Minibinder mutants against a Beijerinckia response regulator

The target is a response regulator transcription factor from Beijerinckia sp. L45, possibly a single domain of it: MVSVVLVEDDKAVREALRFSLAIEGFDILAYDSAEAFLRDDHALLSQCLVVDQQMPGMTGIDLVAALRKRECLIPSILITTWPRQALRMRAFQAGCRAILEKPLKGNVLSDCIHAAIREARSRPA

The starting design is an 87-residue minibinder: SNMDLEKFVKEVKRVADTLQVNDSYSVGIVAFALGLKEYLEHKSEGVTMEEVLELLKEAYEELAEYYGFEDAEEVFEELAEKFKALA

Predicted structure:
């Protein structure tokens, strides 16, 4: 079973995404903030991070940058509503593997998670 | 009550808007996710899966009318089976 961290501050949105991923067979660890995730060392063993960009406090990009400073290379997928070019550049520079624009229809998120995990396993550490 | 149903439908619409989804399956995912949360939070207080499924059926019928879904019954049946498996 593939383990995924989900970071989303809106409780109802977080539960919707958790349910969507659970029915696809993922094992989900969900957090209501980037700070809450960073305090949980167990979550750093997960195979993929899905994080919303728009959060109070640390944004999704801030979280990925913080993980890279800690030498955590967890494949990271940013979800957002309006990814302008400047945001895309910042996300990739911070270390995001992918950026998915809402709406997340069909299997787009699950396919992206599987692709990110496959790519990470094929790269030398 | 109708008040609870109305609040539930309003919350589903809000979440769907945040995710920018409006198709029958995606809106159904939102509704069932919120329903599962209600069940898990309140089952120790006597709320049953069947009561939550009835709320979900009524709520999804309203959402189907609002969004114009033509496959609502099929989508509901599929998601209800997944809901029962996860609960």
């Amino acid at each position: 079973m593939v383990s995924v961290v989900l970071v989303e501050d809106d409780k109802a949105v977080r539960e919707a995404l958790r349910f969507s991923l659970a029915i696809e067979g993922f094992d989900i660890l969900a957090y209501d903030s980037a700070e809450a995730f960073l305090r949980d060392d167990h979550a750093l063993l997960s195979q993929c991070l899905v994080v919303d960009q728009q959060m109070p406090g640390m944004t999704g990009i801030d979280l990925v940058a913080a993980l890279r400073k800690r030498e955590c290379l967890i494949p990271s997928i940013l979800i957002t509503t309006w990814p302008r070019q400047a945001l895309r550049m910042r996300a990739f520079q911070a270390g995001c593997r992918a950026i998915l624009e809402k709406p997340l229809k069909g299997n787009v998120l699950s396919d992206c998670i599987h692709a990110a995990i496959r790519e990470a396993r094929s790269r030398p550490a | 009550s109708n008040m609870d149903l109305e609040k539930f439908v309003k919350e589903v619409k809000r979440v769907a808007d945040t995710l920018q989804v409006n198709d029958s399956y995606s809106v159904g995912i939102v509704a069932f996710a919120l329903g599962l949360k209600e069940y898990l939070e309140h089952k120790s207080e006597g709320v049953t899966m069947e009561e939550v499924l009835e709320l979900l059926k009524e709520a999804y019928e309203e959402l189907a009318e609002y969004y114009g879904f033509e496959d609502a019954e099929e989508v509901f049946e599929e998601l209800a089976e997944k809901f029962k498996a996860l609960a």

The site centres on a helical stretch of the target that includes Lys11, Ala12, Val13, Glu15, Ala16, Phe19 and Ile23, with Asp10 and Pro103 in nearby loops. The binder meets it mainly through helices 1 and 2, with help from the loop between them and from helix 4. All structures and binding changes here come from a prediction model's assessment of each interface, not from experiments. Each mutant is built on the current lead, initially the starting design, and compared with it.

Y25R replaces Tyr25 in binder helix 2, which only grazes target Ile23. The mutant ranks better and becomes the current lead. Arg25 makes equally marginal contact with that isoleucine, so the contacts do not explain the gain. A flexible, charged side chain may simply suit the rim of the interface.

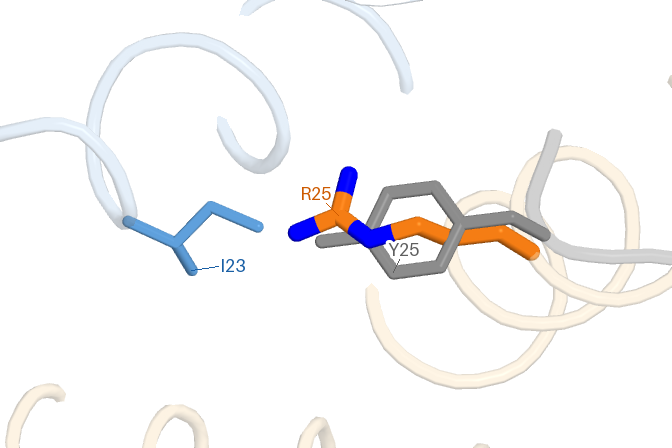
Y25R beside target Ile23, with the old side chain in gray, the new one in orange and target residues in blue. Throughout, dashed lines are the polar contacts of just the one model drawn; some don't hold up in repeat predictions, and the text doesn't count them.

Q20G removes the side chain of binder Gln20, a loop residue resting against target Pro103. The modelled interaction gets weaker, and Gln20 stays. Glycine hardly reaches the proline, so the likely cost is lost packing, perhaps along with a floppier loop.

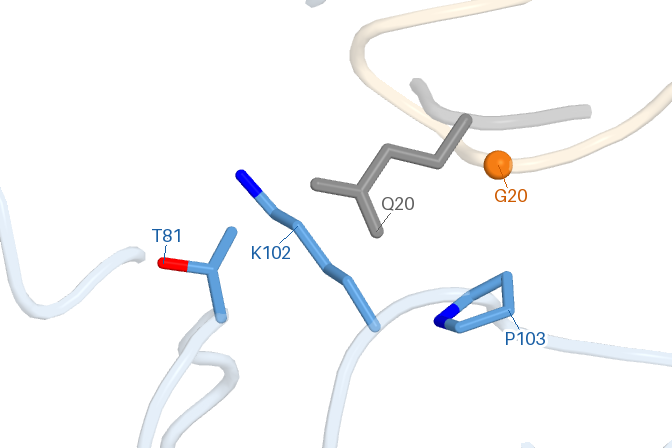
Q20G with target Thr81, Lys102 and Pro103.

A33L enlarges Ala33 in helix 2, where it lies against target Ala16 and Phe19. This mutant is predicted to bind far more weakly, and the model cannot place it reliably. The helices probably approach too closely here to admit a leucine.

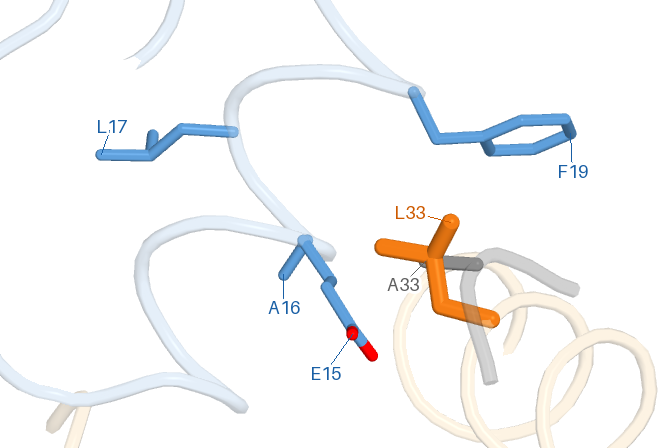
A33L with target Glu15, Ala16, Leu17 and Phe19.

L19F puts an aromatic ring in place of Leu19 in helix 1, which contacts target Val13. It comes out far behind in the prediction, with no dependable binding arrangement. Both side chains are hydrophobic, which suggests that the ring's size and flat shape are the difficulty.

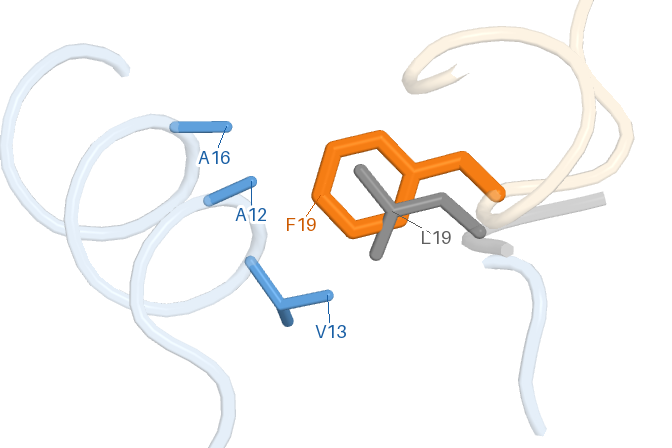
L19F with target Ala12, Val13 and Ala16.

F32Y adds a hydroxyl to Phe32, a helix 2 residue that sits against target Phe19. The mutant ranks worse. Tyr32 keeps the contact but gains no hydrogen bond to the target, so the polar group may be unwelcome on this nonpolar patch.

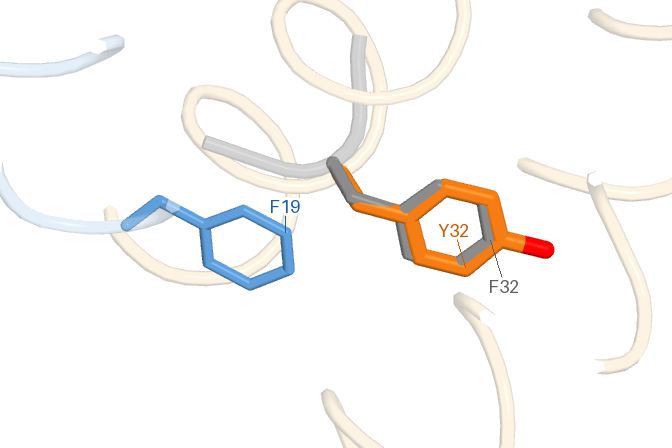
F32Y beside target Phe19.

R25I swaps binder Arg25, at the edge of target Ile23, for a branched hydrophobic residue. Predicted binding is weaker, and Arg25 is retained. The complex is too uncertain to show whether Ile25 reaches the target at all.

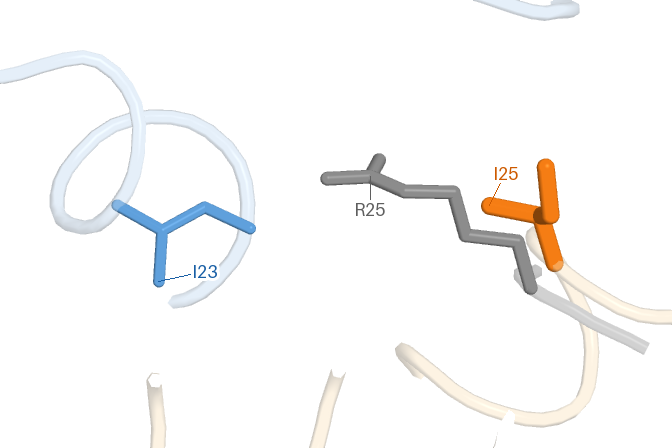
R25I beside target Ile23.

R25L replaces the same lightly touching arginine with leucine, which generally suits helices better than isoleucine does. It also comes out behind in the prediction, again without a reliable placement. Arginine outranks tyrosine, isoleucine and leucine here, suggesting that this position prefers a charged, water-loving side chain despite the neighbouring target Ile23.

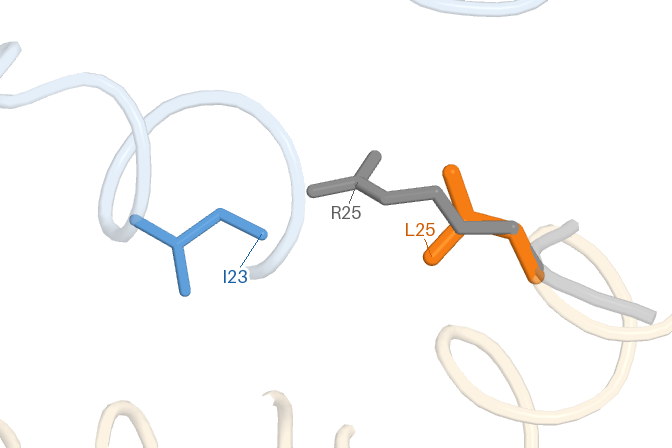
R25L beside target Ile23.

K37D reverses the charge of Lys37 in helix 2, which presses against the likewise positive target Lys11. The mutant is predicted to bind more tightly and becomes the current lead, now carrying Y25R and K37D. Asp37 forms a salt bridge with target Lys11, although it also lies against the negative target Glu15. For this short side chain, trading repulsion from the lysine for attraction seems to outweigh the new charge conflict.

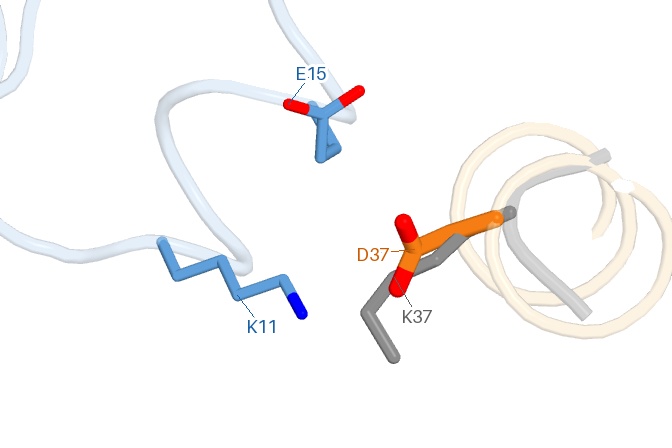
K37D with target Lys11 and Glu15.

T18I changes Thr18 in helix 1, which leans on target Val13, to a larger nonpolar residue. The modelled interaction gets much weaker. Ile18 still meets the valine, so the contacts leave the drop unexplained. Threonine's smaller size or its hydroxyl may matter.

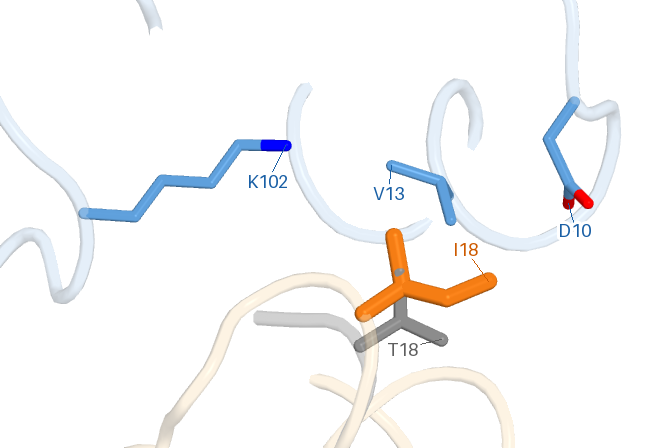
T18I with target Asp10, Val13 and Lys102.

L36F substitutes phenylalanine for Leu36 in helix 2, another neighbour of target Phe19. The mutant ranks far worse. Phe36 touches the same ring and finds no new partner. The contacts give no clear cause, though extra bulk could disturb the other binder side chains gathered there.

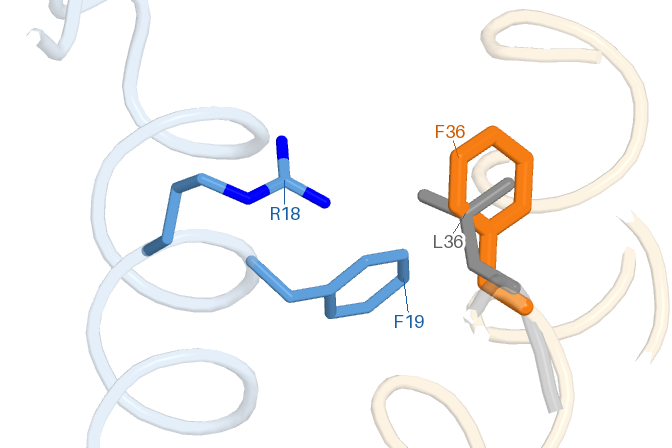
L36F with target Arg18 and Phe19.

F32R puts a positive charge where binder Phe32 meets target Phe19. It falls far behind in the prediction, and its position on the target is uncertain. Arginine can stack on aromatic rings, but this result and the milder loss with tyrosine suggest that the spot favors a wholly nonpolar side chain.

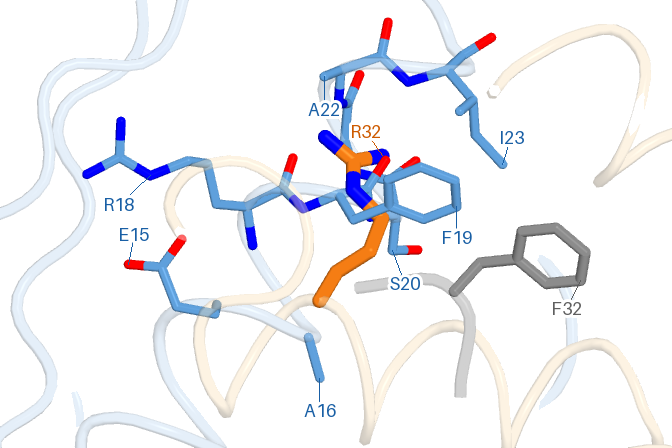
F32R laid onto the earlier design's pose, with target residues including Glu15, Arg18, Phe19 and Ile23.

D37H replaces binder Asp37, which pairs with target Lys11 and lies close to target Glu15. The mutant is predicted to bind more weakly, so Asp37 stays. His37 touches the lysine and hydrogen bonds to it, and the charge conflict with the glutamate is gone. That apparently does not make up for losing the salt bridge.

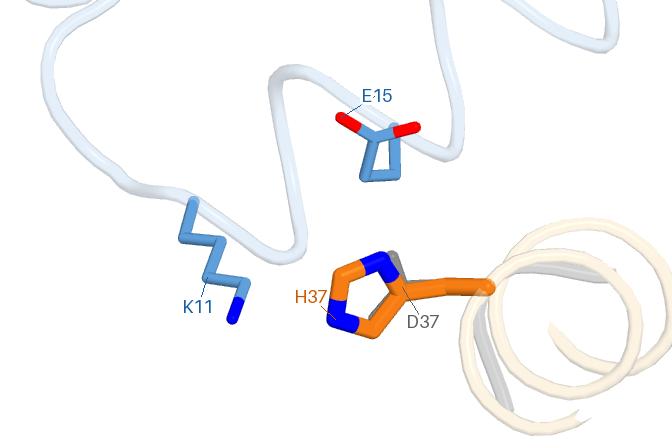
D37H with target Lys11 and Glu15.

V15P places proline in helix 1 instead of Val15, which covers target Ala12 and Val13. The mutant ranks far worse and yields no trustworthy complex. Proline lacks the backbone NH that a helix needs for hydrogen bonding, so it probably distorts the helix as well as removing valine's packing.

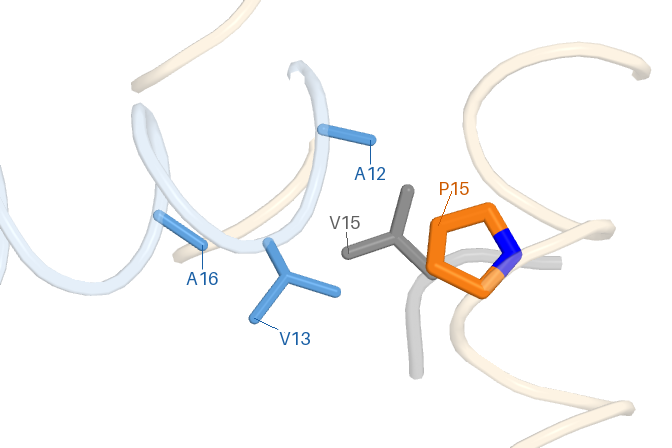
V15P with target Ala12, Val13 and Ala16.

D37E lengthens binder Asp37 by one methylene, keeping the negative charge that lies near target Lys11 and Glu15. Predicted binding is far weaker, and the model settles on no clear placement. Charge alone therefore seems insufficient. The longer side chain may carry its carboxylate past the lysine or too near the target's glutamate.

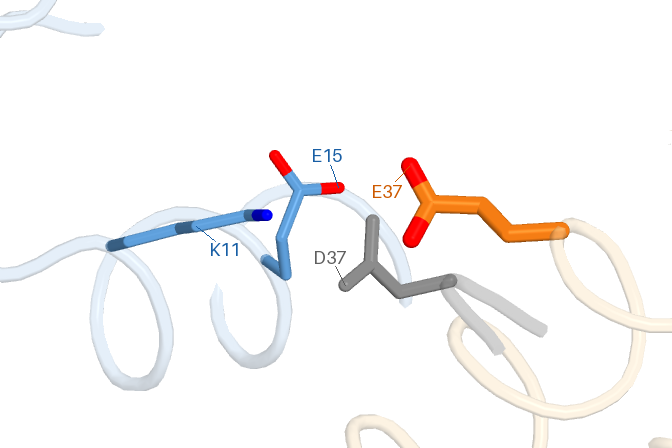
D37E laid onto the earlier design's pose, with target Lys11 and Glu15.

L34I exchanges Leu34 in helix 2, which rests on target Ala12, for its isomer. The mutant comes out far behind in the prediction, with an unreliable docking. Size and hydrophobicity hardly change, so branching next to the backbone may spoil the fit or strain the helix.

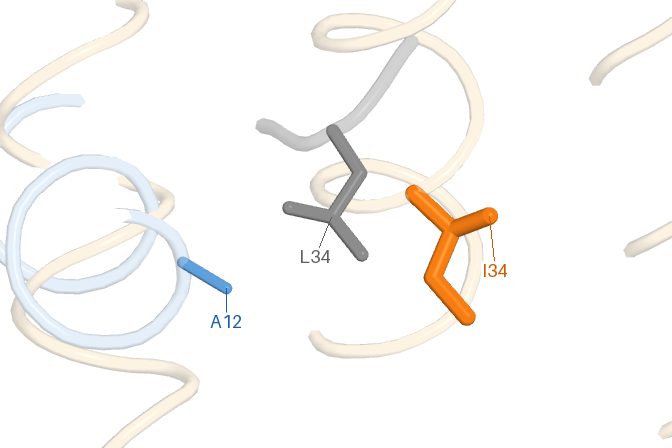
L34I laid onto the earlier design's pose, beside target Ala12.

L34F gives the same leucine's place against target Ala12 to an aromatic ring. The modelled interaction gets weaker, and Leu34 is kept. Phe34 preserves the alanine contact but adds no other, so the ring seems to fit less neatly than leucine.

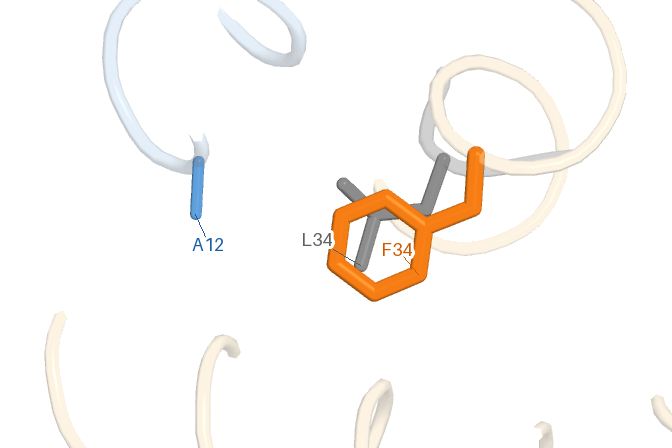
L34F beside target Ala12.

E41W replaces Glu41 in helix 2, which formed a salt bridge with target Lys11 in the starting design but only brushes it in the current lead. The mutant ranks worse. Trp41 finds no lasting contact with the target, and binder Leu36 loses its contact with target Phe19. The bulky ring may shift the helix, and it also removes a negative charge near the lysine.

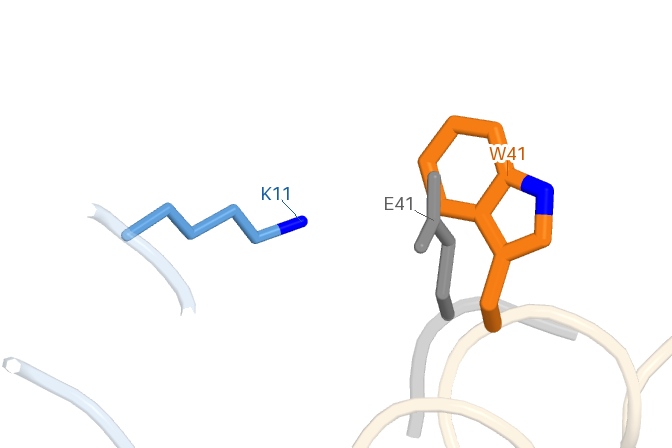
E41W beside target Lys11.

L34M trades binder Leu34, the neighbour of target Ala12, for a flexible, unbranched side chain. It is predicted to bind far more weakly and cannot be placed with confidence. With isoleucine, phenylalanine and methionine all trailing, leucine's particular shape appears to matter more than hydrophobicity alone.

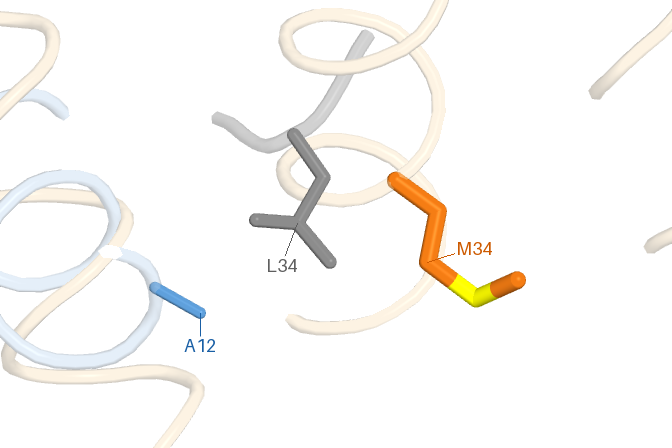
L34M laid onto the earlier design's pose, beside target Ala12.

A33G strips the methyl group from binder Ala33, which lies against target Ala16 and Phe19. The mutant comes out far ahead in the prediction and becomes the current lead. Gly33 itself only skims target Glu15, Ala16 and Phe19, but contacts change elsewhere. Binder Glu11 now meets target Ala12, binder Leu19 reaches target Leu104, and binder Gln20 leaves target Pro103 and hydrogen bonds to target Glu101. Glycine usually costs a helix some stability, but here it probably lets the binder settle closer to the target. That would also explain the large loss with leucine.

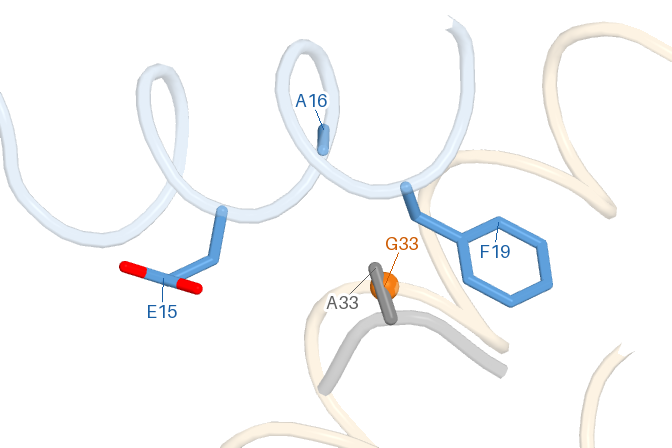
A33G with target Glu15, Ala16 and Phe19.

The best design overall carries Y25R, K37D and A33G. It ranks far better than the starting design, and its interface is predicted with confidence.

Its sequence is: SNMDLEKFVKEVKRVADTLQVNDSRSVGIVAFGLGLDEYLEHKSEGVTMEEVLELLKEAYEELAEYYGFEDAEEVFEELAEKFKALA

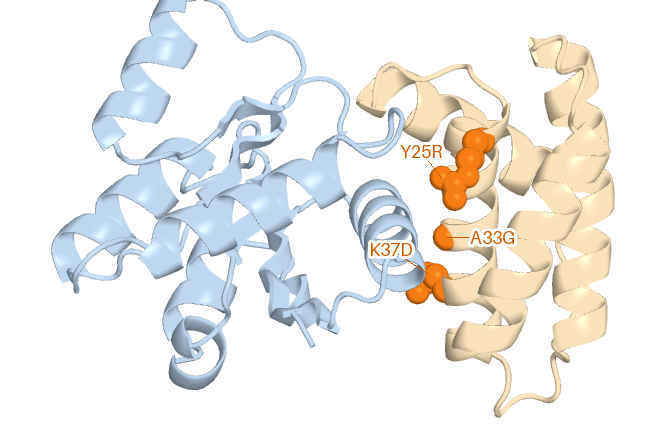
The final complex, with the target in pale blue, the binder in pale orange and side chains that differ from the start as orange spheres.

The predictions favor a binder that fits the target's helix closely, with glycine at position 33 facing target Ala16 and Phe19. Around it they favor precisely shaped side chains: binder Val15, Thr18 and Leu19 on target Val13, binder Val15 and Leu34 on target Ala12, and binder Phe32 and Leu36 on target Phe19. In the final model, binder Ile29, Val30, Lys82 and Leu86 extend this packing, though they were never varied.

Among the polar positions, the predictions favor a short acid at binder position 37 and glutamate at 41, both paired with target Lys11, and arginine at 25 on the rim. Binder Gln20 is preferred to glycine and ends up against target Thr81, Glu101 and Lys102. The final model also shows untested contacts: binder Arg14 pairs with target Asp10, binder Asp23 pairs with target Lys105, binder Val21 lies on target Leu104 and Lys105, and binder Ser26 hydrogen bonds to the backbone of target Leu104.

The predictions disfavor extra bulk at binder positions 18, 19, 33, 34, 36 and 41, polar groups at 32, hydrophobic residues at 25, lysine or histidine at 37, and proline at 15. Even conservative swaps such as L34I and D37E rank far worse, so side-chain length and shape appear to count as much as chemical class on this surface.